# Side-chain swaps in a minibinder against HutX

The target is the heme utilization cytosolic carrier protein HutX from Gammaproteobacteria.

Target sequence: MASHFGKPEGEILCALPDEFVRVLPGERAEEVLAEISSWGIFTTIIEKEGSIFEIKDRFPTGMVGRGYYNLNMKDEEGTLHGHLKLDNISKIAFVSLPFRGKESYNIAFIANNGQTIFKVYLGRDAERQLFPEQVQKFKAFI

Starting binder sequence: SDEDDEDEDEDDEGGDSVRAFHRYTRRILRYLLRIFEAKANAKSKGEFAVAAKKVLARVREREPDHLGVLERVFEVAYNQ

Backbone model:
Amino acid sequence: MASHFGKPEGEILCALPDEFVRVLPGERAEEVLAEISSWGIFTTIIEKEGSIFEIKDRFPTGMVGRGYYNLNMKDEEGTLHGHLKLDNISKIAFVSLPFRGKESYNIAFIANNGQTIFKVYLGRDAERQLFPEQVQKFKAFI
Amino acid sequence: SDEDDEDEDEDDEGGDSVRAFHRYTRRILRYLLRIFEAKANAKSKGEFAVAAKKVLARVREREPDHLGVLERVFEVAYNQ
Repeated sequence: MASHFGKPEGEILCALPDEFVRVLPGERAEEVLAEISSWGIFTTIIEKEGSIFEIKDRFPTGMVGRGYYNLNMKDEEGTLHGHLKLDNISKIAFVSLPFRGKESYNIAFIANNGQTIFKVYLGRDAERQLFPEQVQKFKAFI
Repeated sequence: SDEDDEDEDEDDEGGDSVRAFHRYTRRILRYLLRIFEAKANAKSKGEFAVAAKKVLARVREREPDHLGVLERVFEVAYNQ
């Protein structure tokens, strides 16, 4: 689906009122990425050209090197492996947009061109309930 | 039955699936943009309110599940 809003998704997210979003500068990306690796299960969403990839796992640890945050360099647990180009993370949006009476929280990493690079959604248990400690950490961080 | 209303832009992936929340965000972005454009183009709070309320009326009619968030967006934008 080629969704064309006239503005990039990340730009629109960052313009939401503060009760729905808190925006951090991209310079804090290393801090955020390292922090969330200890929060337990997430669902990571990557969307490219209408295709959506979902990874339900702990967010991997990483190491900084040569301008990248290098995910899962120790090749542990078979989780997401990759390289995040740090100078192309412009903003980080902590998004709280409830839907149909259900709370939902995600952290969106936004590129210099305003597009969303990827999102990490707070995880849910077998009864589809958020983990209270993840919600507390999300809210305390911002 | 999968011949029901699934082809009429009704996304019912369990209401709390990550894909449903992701699509929810994407679906409301059009209405958010129209509210933001109405504010940017308006010469007064009154003109903004008239334009934004037309957007909200359409949301109430067509996508009422999004109305609460969009009404709150309007309220905040109007009071700034």

Every structure and binding effect described here is predicted by computation, not measured.

## Candidate 1: R26→K

The starting binder is the first baseline. Its R26, on helix 1, forms a salt bridge with target E47. Lysine here is predicted to leave binding about the same. K26 makes the same bridge, so either positive side chain seems to serve, and the baseline stays.

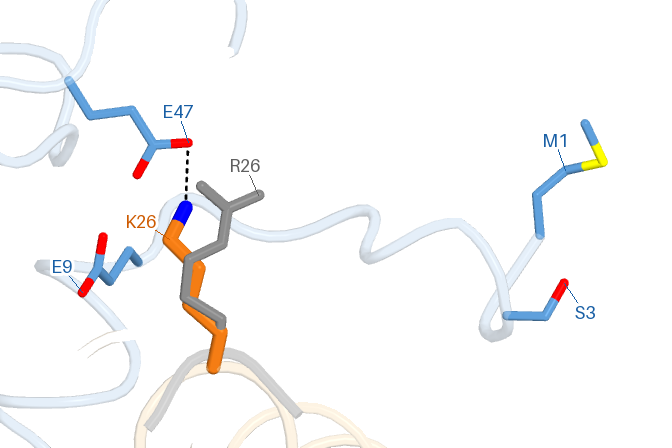
R26→K near target E9 and E47, with the old side chain gray, the new one orange and target residues blue. Each close-up shows one of several predicted models, with close polar atoms joined by dashes; the text counts only contacts that most of the models share.

## Candidate 2: D16→Y

Binder D16 sits in a loop and pairs its negative charge with target K102 and R128. The calculation has no real preference between it and tyrosine, so D16 stays. Y16 rests against the same residues without the salt bridges, perhaps trading charge attraction for packing.

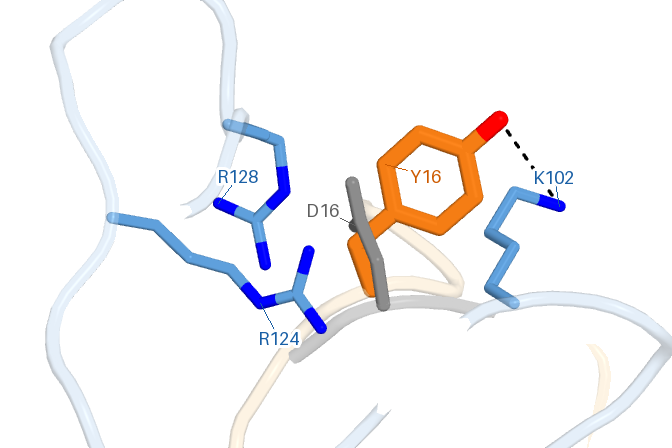
D16→Y beside target K102, R124 and R128.

## Candidate 3: E13→D

Binder loop residue E13 has no lasting contact with the target. Shortening it to aspartate is expected to make little difference, and the baseline stands. D13 keeps the charge and likewise finds no partner.

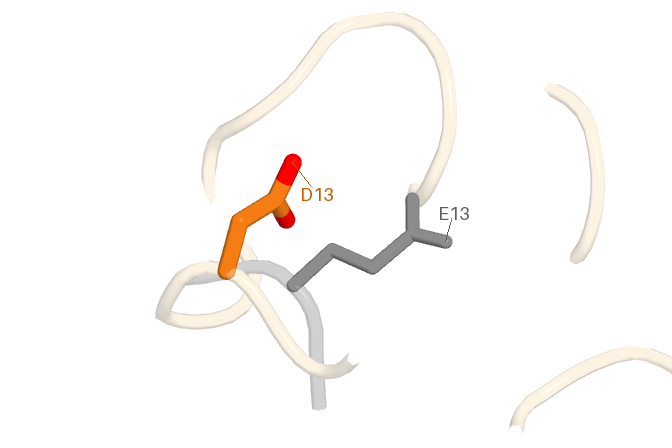
E13→D, with no target residue near enough to draw.

## Candidate 4: L29→M + D65→A + V69→I

Binder L29, on helix 1, lies against target F5, E9 and I12. On helix 3, D65 forms a salt bridge with target R100, and V69 touches target F20. Together the swaps are predicted to be about neutral, and none is kept.

M29 exchanges target F5 for L13, I69 adds target L97, and A65 loses the bridge. Binder D16 and Y24 also lose contacts with target K102 and P98, respectively. Gains and losses may cancel.

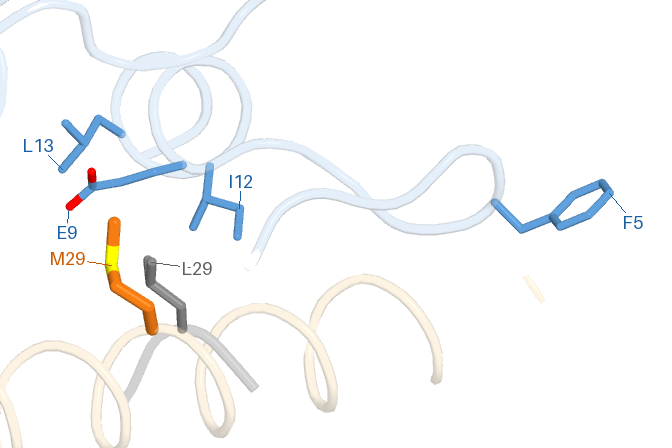
L29→M among target F5, E9, I12 and L13.

## Candidate 5: L29→Y

Binder L29, next to target F5, E9 and I12, now changes alone. Tyrosine is neither favored nor disfavored, so leucine remains. Y29 keeps those neighbors, reaches target L13 and hydrogen-bonds to target E9, while binder L33 gains target I12. Extra contacts evidently need not improve predicted binding.

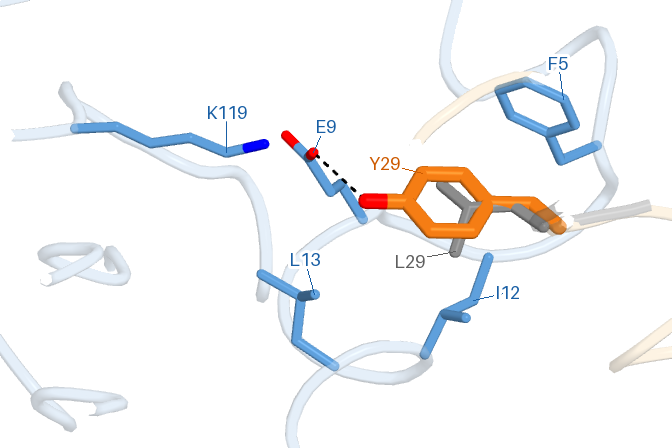
L29→Y with target F5, E9, I12 and L13.

## Candidate 6: F21→Q

On helix 1, the ring of binder F21 meets target F99, S104 and R124. Glutamine is predicted to improve binding, and this candidate becomes the baseline.

Q21 still touches target F99 and S104, trades R124 for Y121, and hydrogen-bonds to S104. Binder H22 gains a hydrogen bond to target K119, although some contacts disappear, including binder D65's salt bridge to target R100. An amide probably suits this partly polar site better than a purely hydrophobic ring.

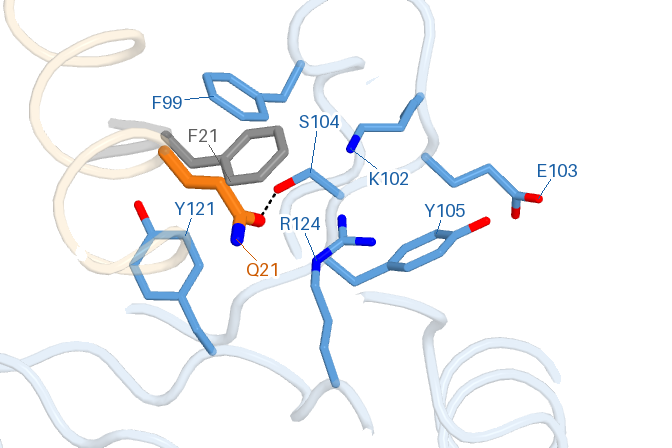
F21→Q surrounded by target F99, S104, Y121 and R124.

## Candidate 7: V18→F + R26→P + I28→M

Along binder helix 1, V18 nestles against target T43, I45 and Y121, R26 pairs with target E47, and I28 grazes target L97. The combination is expected to hurt and is dropped.

The binder shifts on the target. F18 meets target I52 instead, P26 has no stable partner, and M28 still only grazes L97. Binder Q21 loses its hydrogen bond to target S104, and H22 loses its bond to target E47 while gaining backbone ones. Proline may distort the helix and phenylalanine may be too bulky, but their effects cannot be separated.

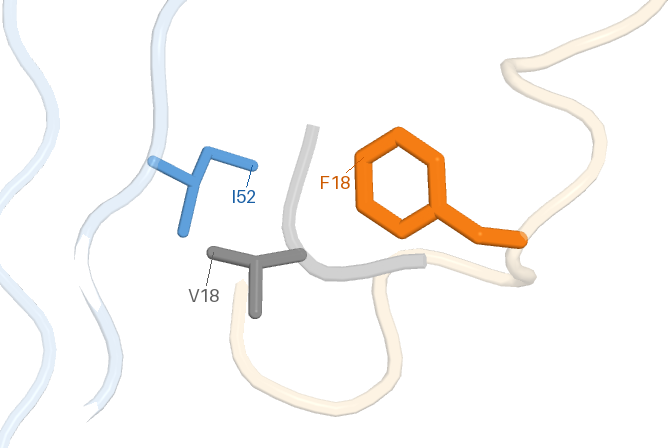
V18→F near target I52, with the old binder overlaid on the new pose.

## Candidate 8: R19→K

In the baseline, R19 on binder helix 1 only brushes target E54. Predicted binding is essentially unchanged with lysine, which is not kept. Binder L29 picks up target L13, but K19 is as marginal as the arginine, which may be why the swap matters little.

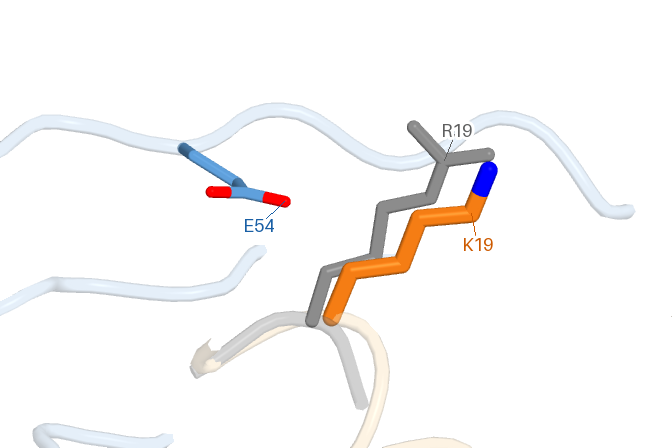
R19→K beside target E54.

## Candidate 9: S17→E + A20→M + R72→Y

Binder loop residue S17 has no regular partner, A20 on helix 1 touches target F99, and R72 on helix 3 lies along target E19 and F20, forming a salt bridge with E19. This set is disfavored by the calculation, so the baseline holds.

E17 bridges to target K102 and R124, M20 stays on F99, and Y72 keeps its neighbors but replaces the salt bridge with a hydrogen bond. Binder H22 loses its hydrogen bond to target K119, and L32 leaves target I12. The losses may outweigh the new bridges, though no single swap can be blamed.

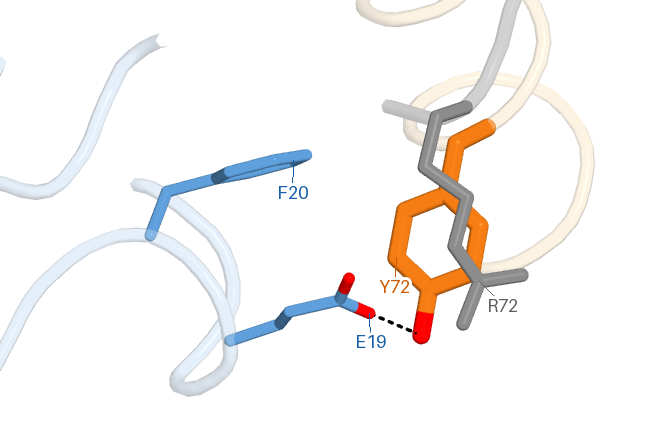
R72→Y against target E19 and F20.

## Candidate 10: R26→M

This swap removes the charge that pairs binder R26 with target E47. It is expected neither to help nor to hurt, and R26 stays. M26 leans on target E9, while binder Y24 and L29 gain target R100 and L13, respectively. The salt bridge appears replaceable.

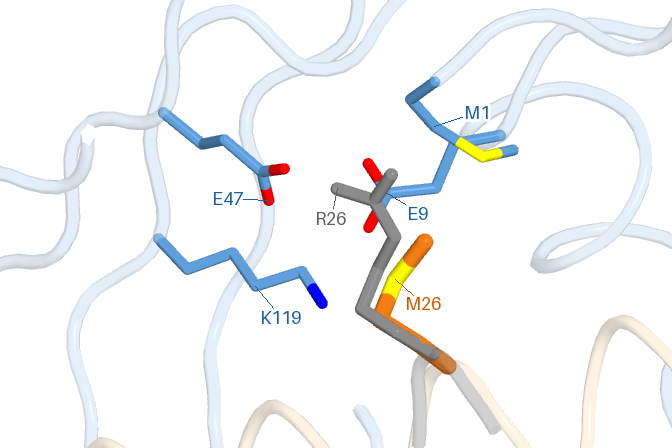
R26→M near target E9, E47 and K119.

## Candidate 11: H22→W + R26→K + R30→G

On binder helix 1, H22 touches target I45 and hydrogen-bonds to target E47 and K119, R26 bridges to E47, and R30 skims target F5. The calculation puts this candidate about level with the baseline, which remains.

W22 covers target I45, E47, I52 and Y121 without the hydrogen bonds, K26 pairs with target E9, and G30 makes no lasting contact. Broader packing may offset the lost polar bonds.

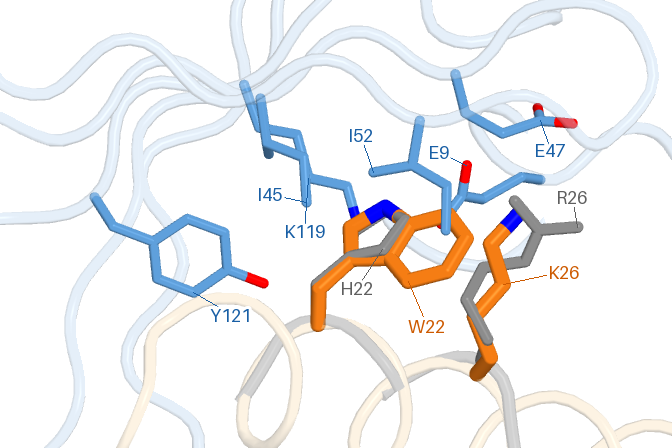
H22→W + R26→K with target E9, I45, E47, I52, K119 and Y121.

## Candidate 12: L32→A

Binder L32, on helix 1, presses against target I12 and L16. Alanine is predicted to improve binding by a large margin, and it joins Q21 in the baseline.

A32 makes only glancing contact with those residues, while binder L29 gains target L13 and L16. Leucine may have crowded this spot, so that trimming it lets the helix settle, though the contacts alone do not explain so large an effect.

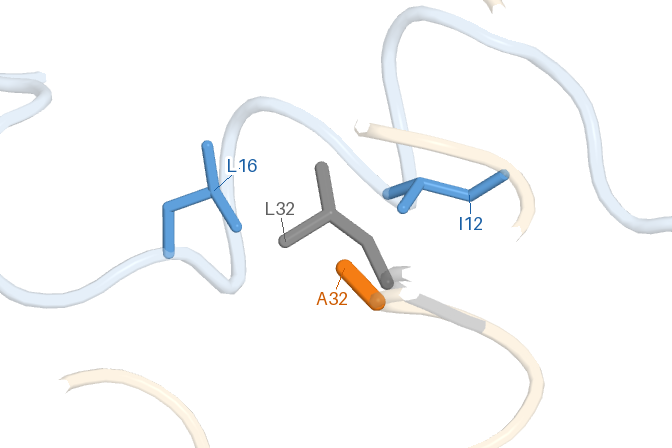
L32→A facing target I12 and L16.

## Candidate 13: D16→I

Binder loop residue D16 now makes its salt bridge only with target R128. Isoleucine leaves predicted binding much as it was and is not adopted. I16 touches target F99, K102, R124 and R128. As with tyrosine, packing seems to substitute for charge without surpassing it.

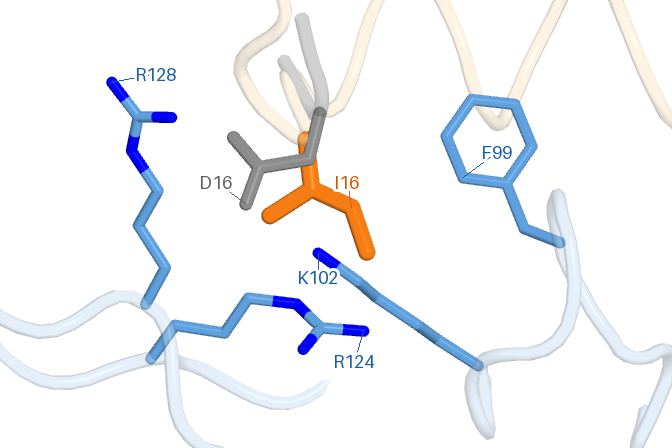
D16→I among target F99, K102, R124 and R128.

## Candidate 14: V73→L

Binder V73, on helix 3, rests on target P17. Leucine is predicted to impair binding, so valine stays.

L73 still touches P17, and binder D12 and D16 even gain salt bridges to target R100 and K102, respectively. The contacts do not account for the outcome; the longer side chain may simply fit less well.

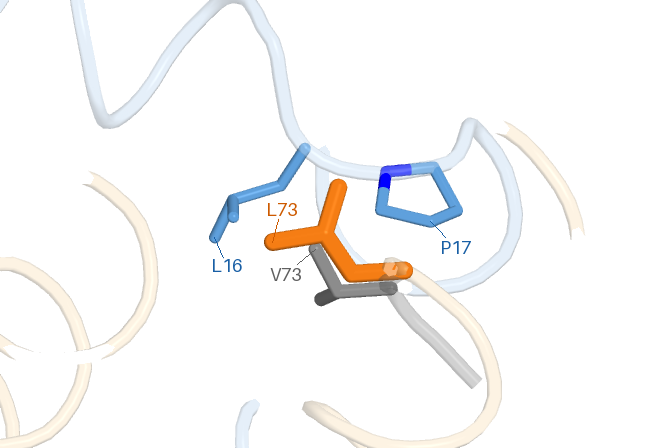
V73→L beside target L16 and P17.

## Candidate 15: E13→A

Binder E13 still lacks a stable target partner. Removing its charge is expected to have little effect, and the baseline is unchanged. Binder D16 gains target F99, but A13 stays unengaged, as aspartate did, suggesting that this loop position contributes little.

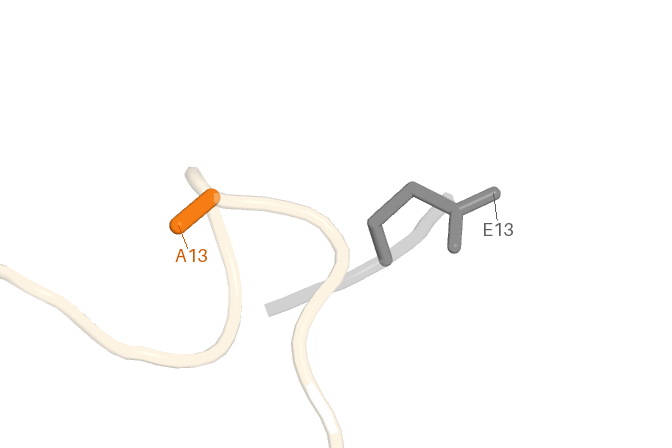
E13→A, with the old binder overlaid on the new pose and no target residue near enough to draw.

## Candidate 16: V18→M

Binder V18 sits against the target's strand residues T43, I45 and Y121. Methionine is about neutral in the calculation and is not retained. M18 keeps these contacts and adds target E54, while binder H22 loses its hydrogen bond to target K119. The site seems to accommodate a flexible chain without rewarding it.

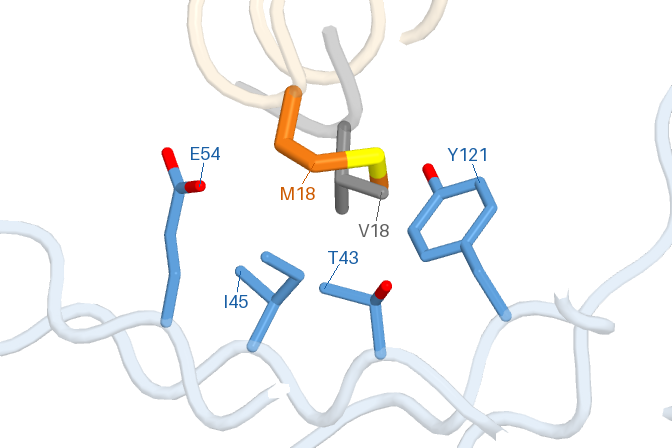
V18→M against target T43, I45, E54 and Y121.

## Candidate 17: R23→Y + R26→K + I28→L

On binder helix 1, R23 and I28 have no persistent target contact, and R26 pairs with target E47. These swaps together are expected to help, and all three enter the baseline.

Y23 reaches target I52, L28 meets target L97, and K26 bridges to both target E9 and E47. Binder Y24 gains a hydrogen bond to the backbone of target R100, and D16 gains target F99. Added hydrophobic contact is a plausible cause, since R26→K alone was neutral on an earlier baseline, but the credit belongs to the set.

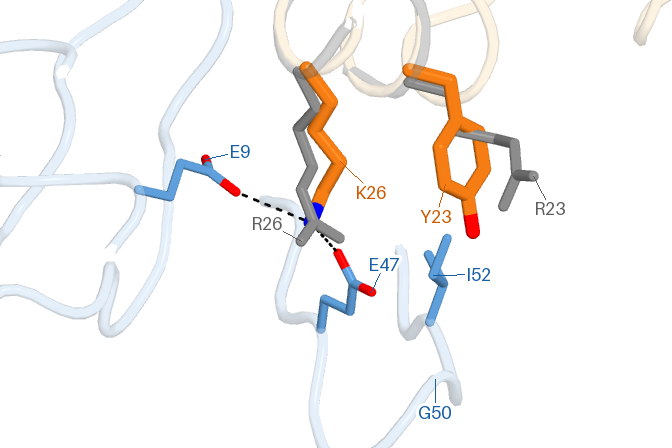
R23→Y + R26→K near target E9, E47, G50 and I52.

## The resulting design

Candidate 17 is the best overall. It carries F21→Q + R23→Y + R26→K + I28→L + L32→A and is predicted to bind far better than the start.

Final sequence: SDEDDEDEDEDDEGGDSVRAQHYYTKRLLRYALRIFEAKANAKSKGEFAVAAKKVLARVREREPDHLGVLERVFEVAYNQ

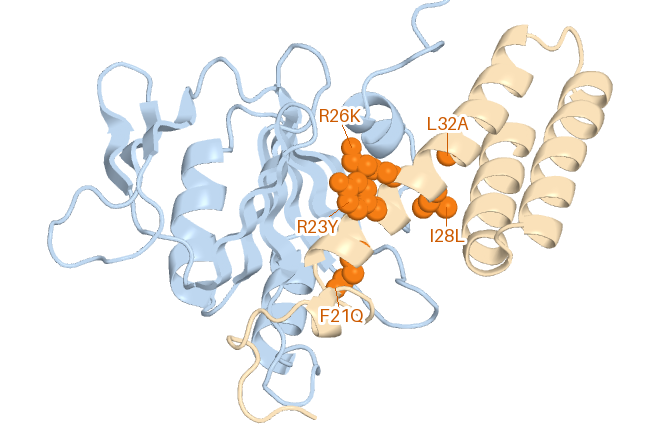
The final complex, with the target pale blue, the binder pale orange and side chains that differ from the start as orange spheres.

## What HutX wants from a binder

Binder helix 1 carries most of the modelled interface. The predictions favor a small side chain at 32, opposite target I12 and L16, with binder L29, L33 and F36 supplying the surrounding packing. They also favor a hydrogen-bonding glutamine at 21, facing target S104. Binder Y23, K26 and L28 are favored as a group, placing hydrophobic side chains on target I52 and L97 and a positive charge between target E9 and E47.

Against the target's strands, binder position 18 accepts valine or methionine, and H22 supplies hydrogen bonds. Binder Y24 holds the target loop at F99 and R100. On helix 3, V69, V73 and V76 cover target F20 and P17, while R72 pairs with target E19. Binder loop positions 13 and 16 tolerate the swaps tried but gain nothing from them.

The predictions argue against leucine at binder position 73. They also disfavor V18→F + R26→P + I28→M and S17→E + A20→M + R72→Y as sets, both of which disturb hydrogen bonds made by binder H22.